# Reshaping a nanobody's interface with a BlaI/MecI/CopY family regulator

The target is a BlaI/MecI/CopY family transcriptional regulator from the PVC group.

Target sequence: MARKRLDELGHLQQDVMEVIWREGEATVQQVRDALAGRNPAYTTVLSVLQKLEKAGWVTHRQSGRSYIYSALRSREQEGSNALRTFMDRVFRGDPALLLQHLIDDERLSDGDLAALRAMIETRRKERDTDGA

Starting nanobody, numbered sequentially along the chain: QVQLVESGGGLVQAGGSLRLSCAASESTLSDYVMGWFRQAPGPEREFVATISKSGGRTYYRNSVKGRFTISRDNAKNTVYLQMNNMKPEDTAVYYCAAVRFRSGTVFLFDDYWGQGTQVTVSS

All structures and binding changes here are computed rather than measured, and reflect how a structure prediction rates each variant's interface.

## CDR3 and CDR2 against the target's helices

The first variant makes the replacements T105Y and F109M in the binder's CDR3. Thr105 lies against target Glu18 and hydrogen-bonds to it, while Phe109 sits among target Leu83, Phe86, Leu99 and Leu102.

The modelled interface improves, and both replacements are kept. Tyr105 still touches target Glu18 but now hydrogen-bonds to Asp15, and Met109 retains the hydrophobic neighbors except Leu99. Tyrosine's reach or methionine's flexibility could be responsible, but their effects cannot be separated.

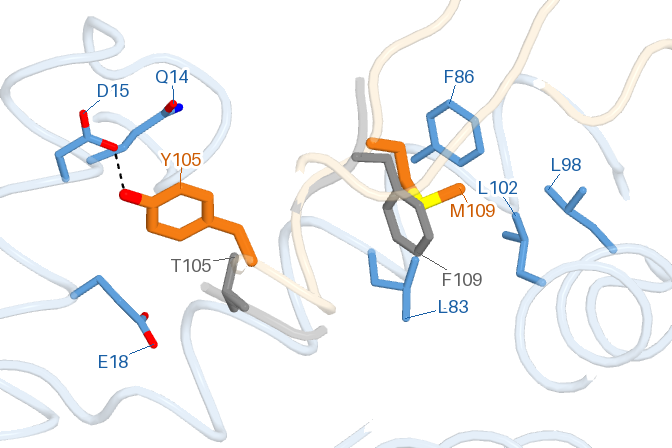
T105Y and F109M near target Asp15, Glu18, Leu83 and Phe86, with old side chains gray, new ones orange and target residues blue. The close-ups each come from a single predicted structure, whose polar contacts are dashed; only those that persist from model to model count as bonds in the text.

Next, Y59R in CDR2 is paired with R100G in CDR3. Tyr59 rests on target Leu97 and His101, whereas Arg100 only grazes target Leu102.

This variant is expected to be a far weaker binder than the best design so far and is dropped. It cannot be placed reliably on the target. A charge beside target Leu97 may be unfavorable, or glycine may loosen CDR3.

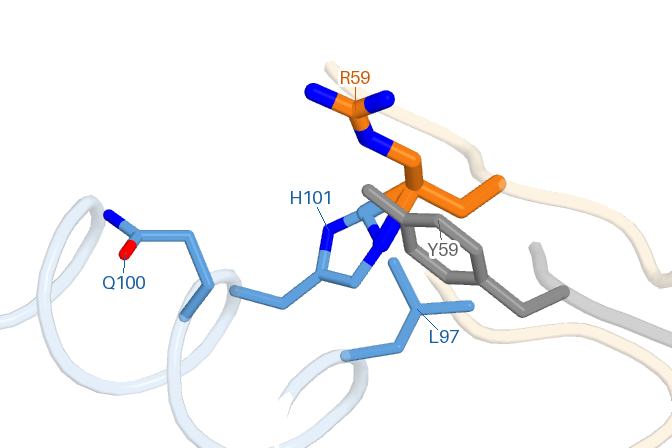
Y59R with target Leu97, Gln100 and His101.

L108S puts a small polar side chain in place of binder Leu108, which nestles against target Leu6, Asp7 and Gln14.

The modelled interface deteriorates sharply, so leucine stays. Ser108 hydrogen-bonds to target Gln14 but gives up the packing, and binder Arg102 gains a salt bridge to target Asp15 while approaching the like-charged Arg38. The new polar bonds probably cannot repay the loss of buried nonpolar surface.

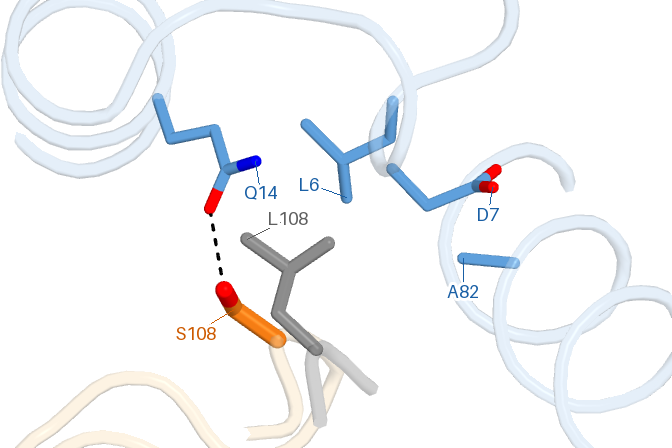
L108S beside target Leu6, Asp7 and Gln14.

Y105K replaces the binder tyrosine that lies across target Asp15 and Glu18 and hydrogen-bonds to Asp15.

Weaker binding is predicted, and tyrosine is retained. Lys105 does form a salt bridge with target Asp15 and still touches Glu18. Charged groups must shed water to pair, so the bridge may be worth less than the packing of a bulky, uncharged side chain.

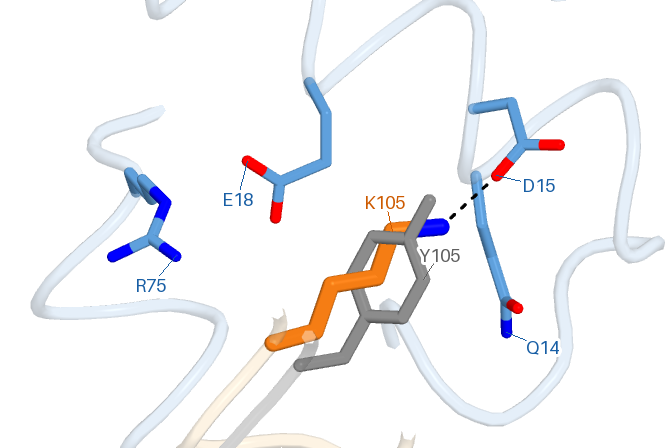
Y105K near target Asp15 and Glu18.

Y105W and L108D change both of these binder positions at once: Tyr105, on target Asp15 and Glu18, and Leu108, on target Leu6, Asp7 and Gln14.

The pair is expected to bind much more weakly and is discarded. No trustworthy arrangement of the complex emerges. Aspartate is a plausible cause, since it would remove hydrophobic packing and bring negative charge near target Asp7, although tryptophan's bulk may also matter.

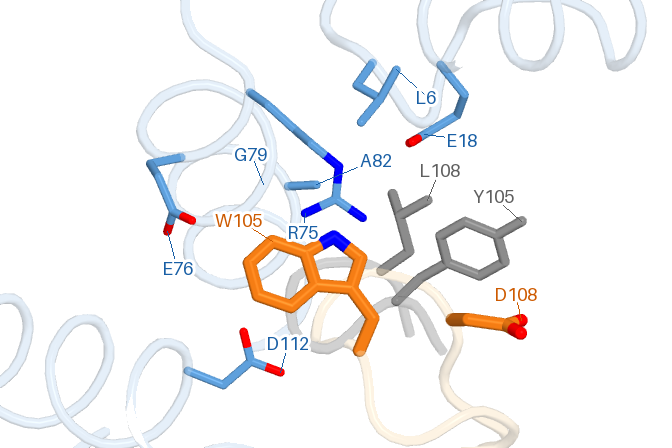
Y105W and L108D with target Leu6, Glu18, Arg75 and Gly79.

Back in CDR2, Y59I exchanges the ring that contacts target Leu97 and His101 for a branched aliphatic side chain.

The modelled interface is essentially unchanged, and the best design so far keeps Tyr59. Ile59 touches the same target residues, suggesting that this patch needs nonpolar bulk more than it needs a ring.

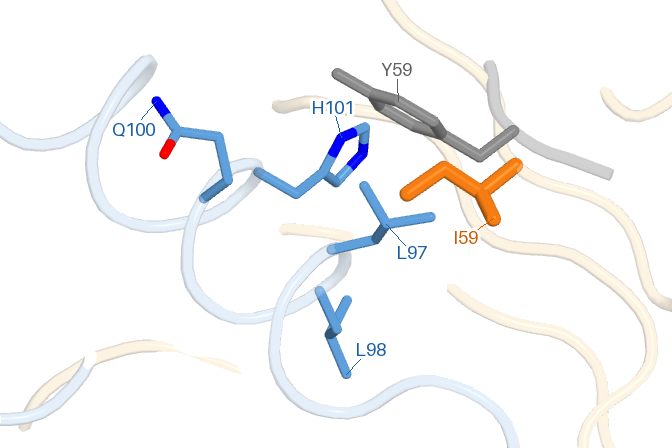
Y59I beside target Leu97 and His101.

D111W replaces binder Asp111, which leans on target Phe86 and forms a salt bridge with Arg89.

Predicted binding falls steeply, so aspartate remains. The binder's placement is too uncertain for new contacts to be read. Tryptophan cannot make the salt bridge, and its large ring system may also crowd the site.

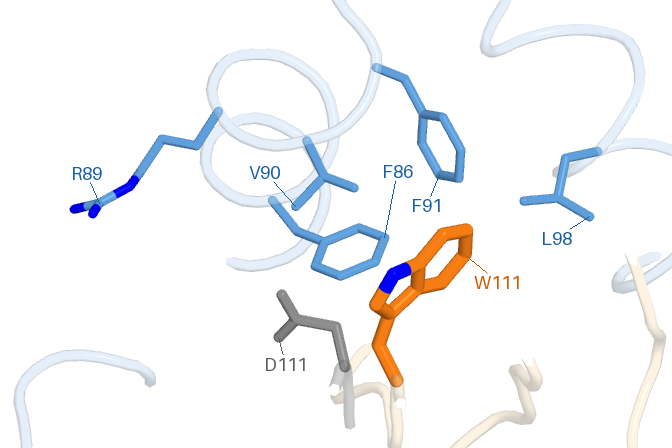
D111W with target Phe86, Arg89 and Val90.

## The middle of CDR3 and the patch around target Phe86

G104Q and F107W both add bulk to CDR3. Gly104 only brushes target Glu18 and Arg22, while Phe107 contacts target Arg75, Gly79 and Ala115.

The variant is expected to be a stronger binder and becomes the best design so far. Gln104 hydrogen-bonds to Glu106 and touches Leu108, both in a target loop. Trp107 spreads over target Gly79, Ser80, Asp112, Ala115, Leu116 and Met119, while binder Tyr105 loses its bond to target Asp15. The larger ring plausibly fills the space between helices as glutamine tethers CDR3, though neither is tested alone.

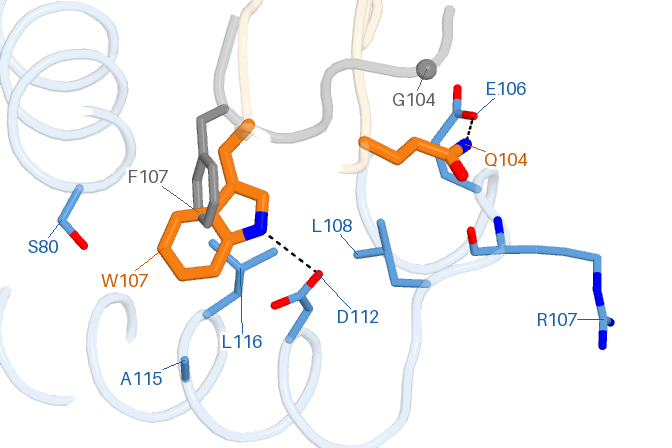
G104Q and F107W among target Ser80, Glu106, Leu108, Asp112 and Leu116.

The next variant combines V99F with Y105L. Binder Val99 touches target Phe86 and Leu102. Tyr105 now lies against target Glu18, Trp21, Arg22 and Arg75, hydrogen-bonding to the backbone of Trp21 and, through its own backbone, to Arg75.

Predicted binding stays about level, and neither replacement is adopted. Phe99 meets target Phe86, Val90 and Phe91. Leu105 keeps most of tyrosine's contacts but loses target Glu18 and the bond to Trp21. Both changes may be tolerated, or a gain may offset a loss.

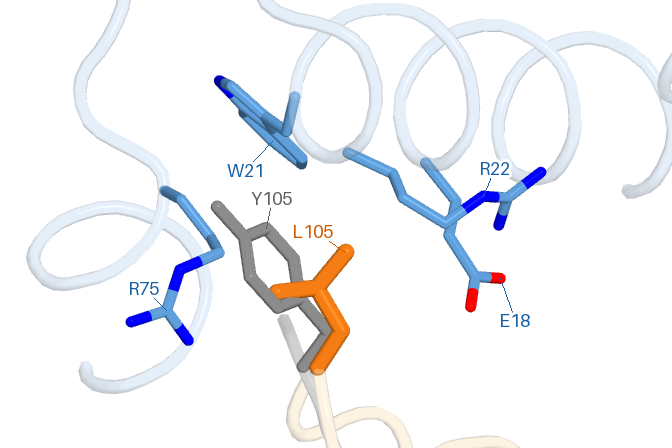
Y105L with target Glu18, Trp21, Arg22 and Arg75.

V33I in CDR1 and V99I in CDR3 each lengthen a valine by one carbon. Both valines contact target Leu102, and Val99 also meets target Phe86.

Here the modelled interface improves, and the pair is carried forward. Ile33 rests on target His101, Ile99 lies against target Phe86 and Phe91, and binder Phe47 and Thr50 also gain contact with Phe91. Together the replacements seem to seat the binder more snugly on this aromatic patch.

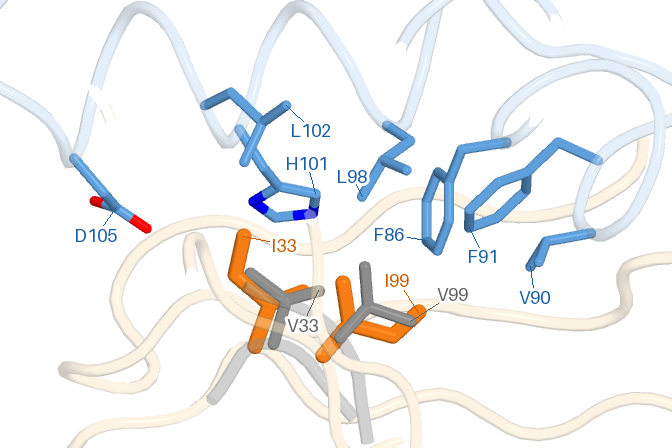
V33I and V99I near target Phe86, Phe91, His101 and Leu102.

W107H comes together with D111M. Binder Trp107 spans target Gly79, Ser80, Leu83, Asp112, Ala115 and Leu116, and Asp111 still touches target Phe86 and pairs with Arg89.

A far weaker binder is expected, so both are rejected. His107 hydrogen-bonds to target Glu18 and touches Gly79, Leu83 and Met119, but no longer reaches Asp112, Ala115 or Leu116. Met111 contacts target Phe86 and Val90 without a salt bridge. The smaller ring and the missing charge may both contribute.

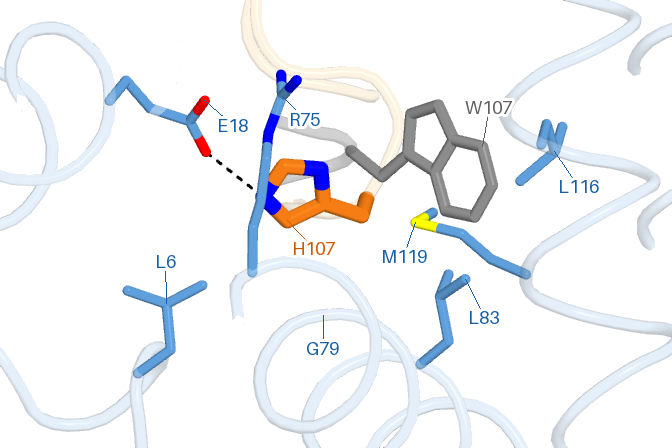
W107H with target Glu18, Gly79, Leu83 and Met119.

## The face toward the target's N-terminal region

Y105G and L108V shorten two binder side chains. Tyr105 covers target Glu18, Trp21, Arg22 and Arg75, and Leu108 sits against target Leu6 and Gln14.

The modelled interface deteriorates severely, and neither replacement survives. Without a dependable model of the complex, the cause is conjecture: glycine removes a broad packing surface and makes the loop more flexible, while valine may fall short of target Leu6.

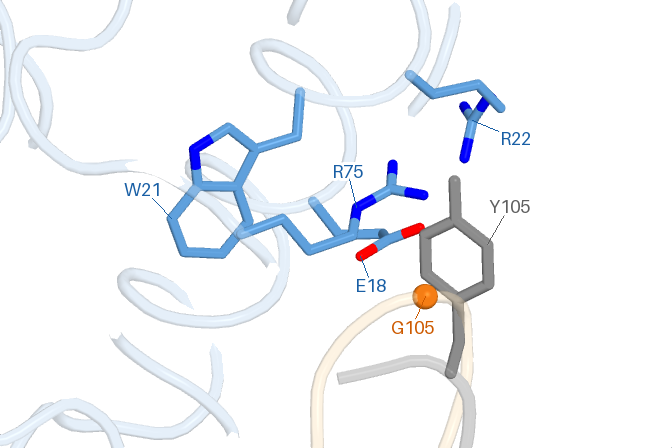
Y105G near target Glu18, Trp21, Arg22 and Arg75.

Y59F and Y105F each remove a hydroxyl from the binder. Tyr59 contacts target Leu97, Gln100 and His101, while Tyr105 occupies its site around target Trp21 and bonds to that residue's backbone.

There is little difference in predicted binding, and the tyrosines stay. Both phenylalanines preserve the packing, although the hydrogen bond to target Trp21 disappears. The nonpolar surfaces therefore appear to matter more than the hydroxyls.

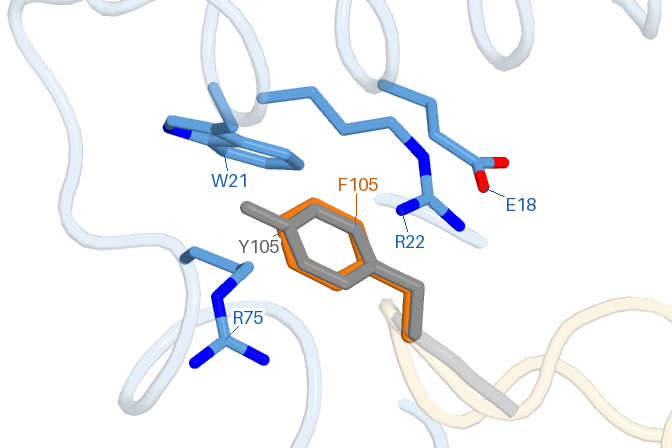
Y105F beside target Glu18, Trp21, Arg22 and Arg75.

L108I moves the branch point of binder Leu108, which touches target Leu6 and Gln14, without changing its size.

The variant is expected to bind more weakly and is set aside. Ile108 has the same partners, so the contacts do not explain the result. Branching next to the backbone may fit this part of the loop less well.

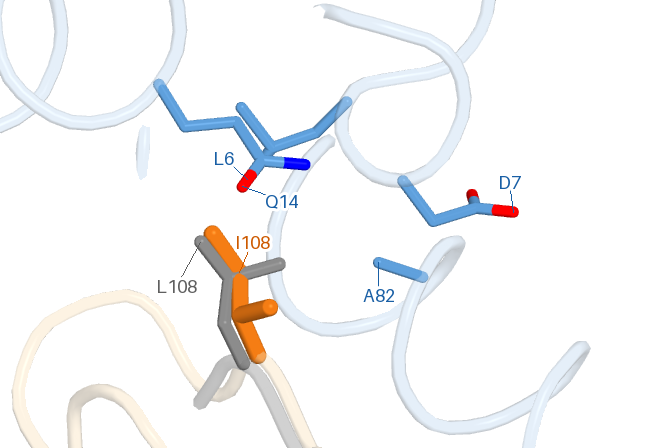
L108I with target Leu6, Asp7 and Gln14.

S103K puts a long, positively charged side chain in place of binder Ser103, which hydrogen-bonds to target Glu18.

A large deterioration of the modelled interface follows, and serine is kept. Lys103 finds no lasting partner despite the nearby acidic residues. Binder Ile99 also loses target Phe91, and binder Gln104 loses target Leu108. Serine's short hydrogen bond may hold CDR3 in a shape that cannot accommodate lysine.

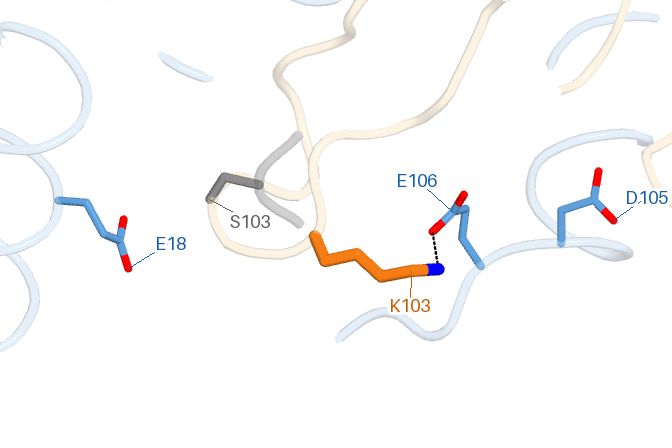
S103K near target Glu18, Asp105 and Glu106.

## The base and middle of CDR3

D110S removes the charge from binder Asp110, which has no consistent contact with the target.

Stronger binding is predicted, making this the best design so far. Ser110 only skims target Phe86, and binder Phe47 loses contact with target Phe91, so direct contacts offer little explanation. A smaller, neutral residue may let the base of the loop settle more comfortably.

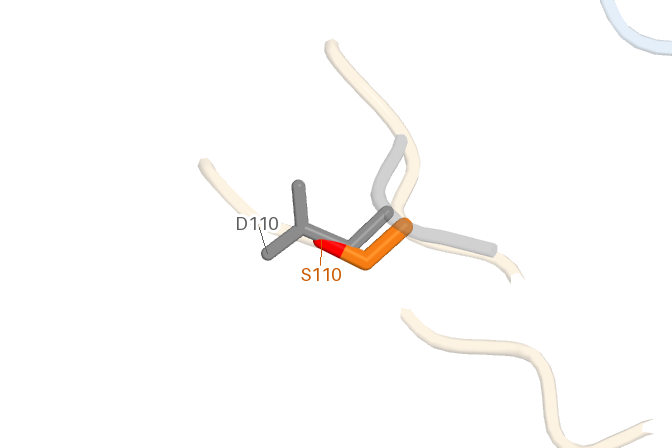
D110S, with no target residue close enough to be drawn.

Q104G and W107F restore the starting residues at two binder positions. Gln104 now hydrogen-bonds to the backbone of target Arg107 and touches target Leu108. Trp107 contacts target Gly79, Ser80, Leu83, Asp112, Ala115, Leu116 and Met119.

The modelled interface deteriorates greatly, so glutamine and tryptophan remain. Gly104 scarcely reaches target Glu18, and Phe107 keeps only target Gly79, Leu83 and Ala115. Binder Ser103 and Tyr105 also lose their hydrogen bonds to target Glu18 and Trp21, respectively. This suggests that the larger pair supports its neighbors as well as making contacts of its own.

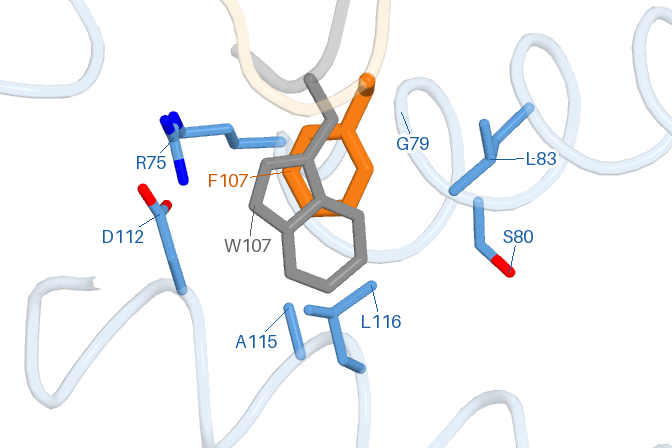
W107F among target Gly79, Leu83, Ala115 and Leu116.

## The whole interface

The best design overall carries V33I, V99I, G104Q, T105Y, F107W, F109M and D110S. Its interface is confidently modelled, and it is expected to be a far stronger binder than the starting nanobody.

Final sequence: QVQLVESGGGLVQAGGSLRLSCAASESTLSDYIMGWFRQAPGPEREFVATISKSGGRTYYRNSVKGRFTISRDNAKNTVYLQMNNMKPEDTAVYYCAAIRFRSQYVWLMSDYWGQGTQVTVSS

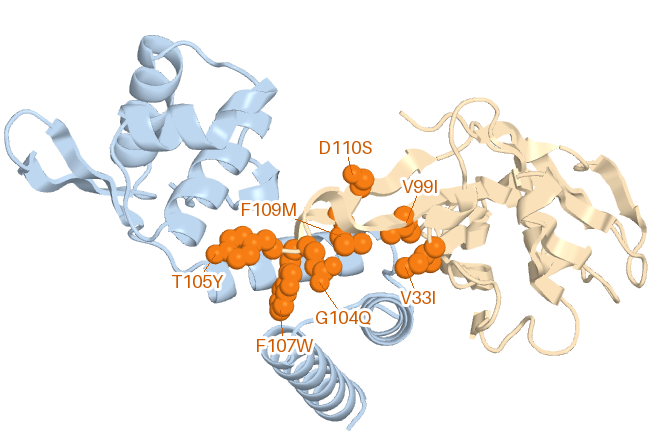
The final complex, with the target pale blue, the binder pale orange and the side chains that differ from the start as orange spheres.

The predictions favor a binder whose CDR3 presents well-fitted nonpolar side chains to the target's helices. Binder position 108 prefers leucine against target Leu6 and Gln14, even over isoleucine. Tryptophan at 107, reaching from target Gly79 to Met119, is favored together with glutamine at 104. Position 105 suits a bulky, uncharged residue, and the paired isoleucines at 33 and 99 suit the surface formed by target His101, Phe86 and Phe91. Methionine is compatible with the hydrophobic site at binder position 109, and position 59 accepts tyrosine, phenylalanine or isoleucine.

Among polar contacts, the predictions favor keeping binder Ser103 against target Glu18 and binder Asp111 against target Arg89, with serine preferred to aspartate at binder position 110. They disfavor lysine at binder positions 103 and 105, however acidic the nearby target surface looks, as well as variants that shrink the side chains at 107 or 108 or trade the salt bridge at 111 for hydrophobic bulk.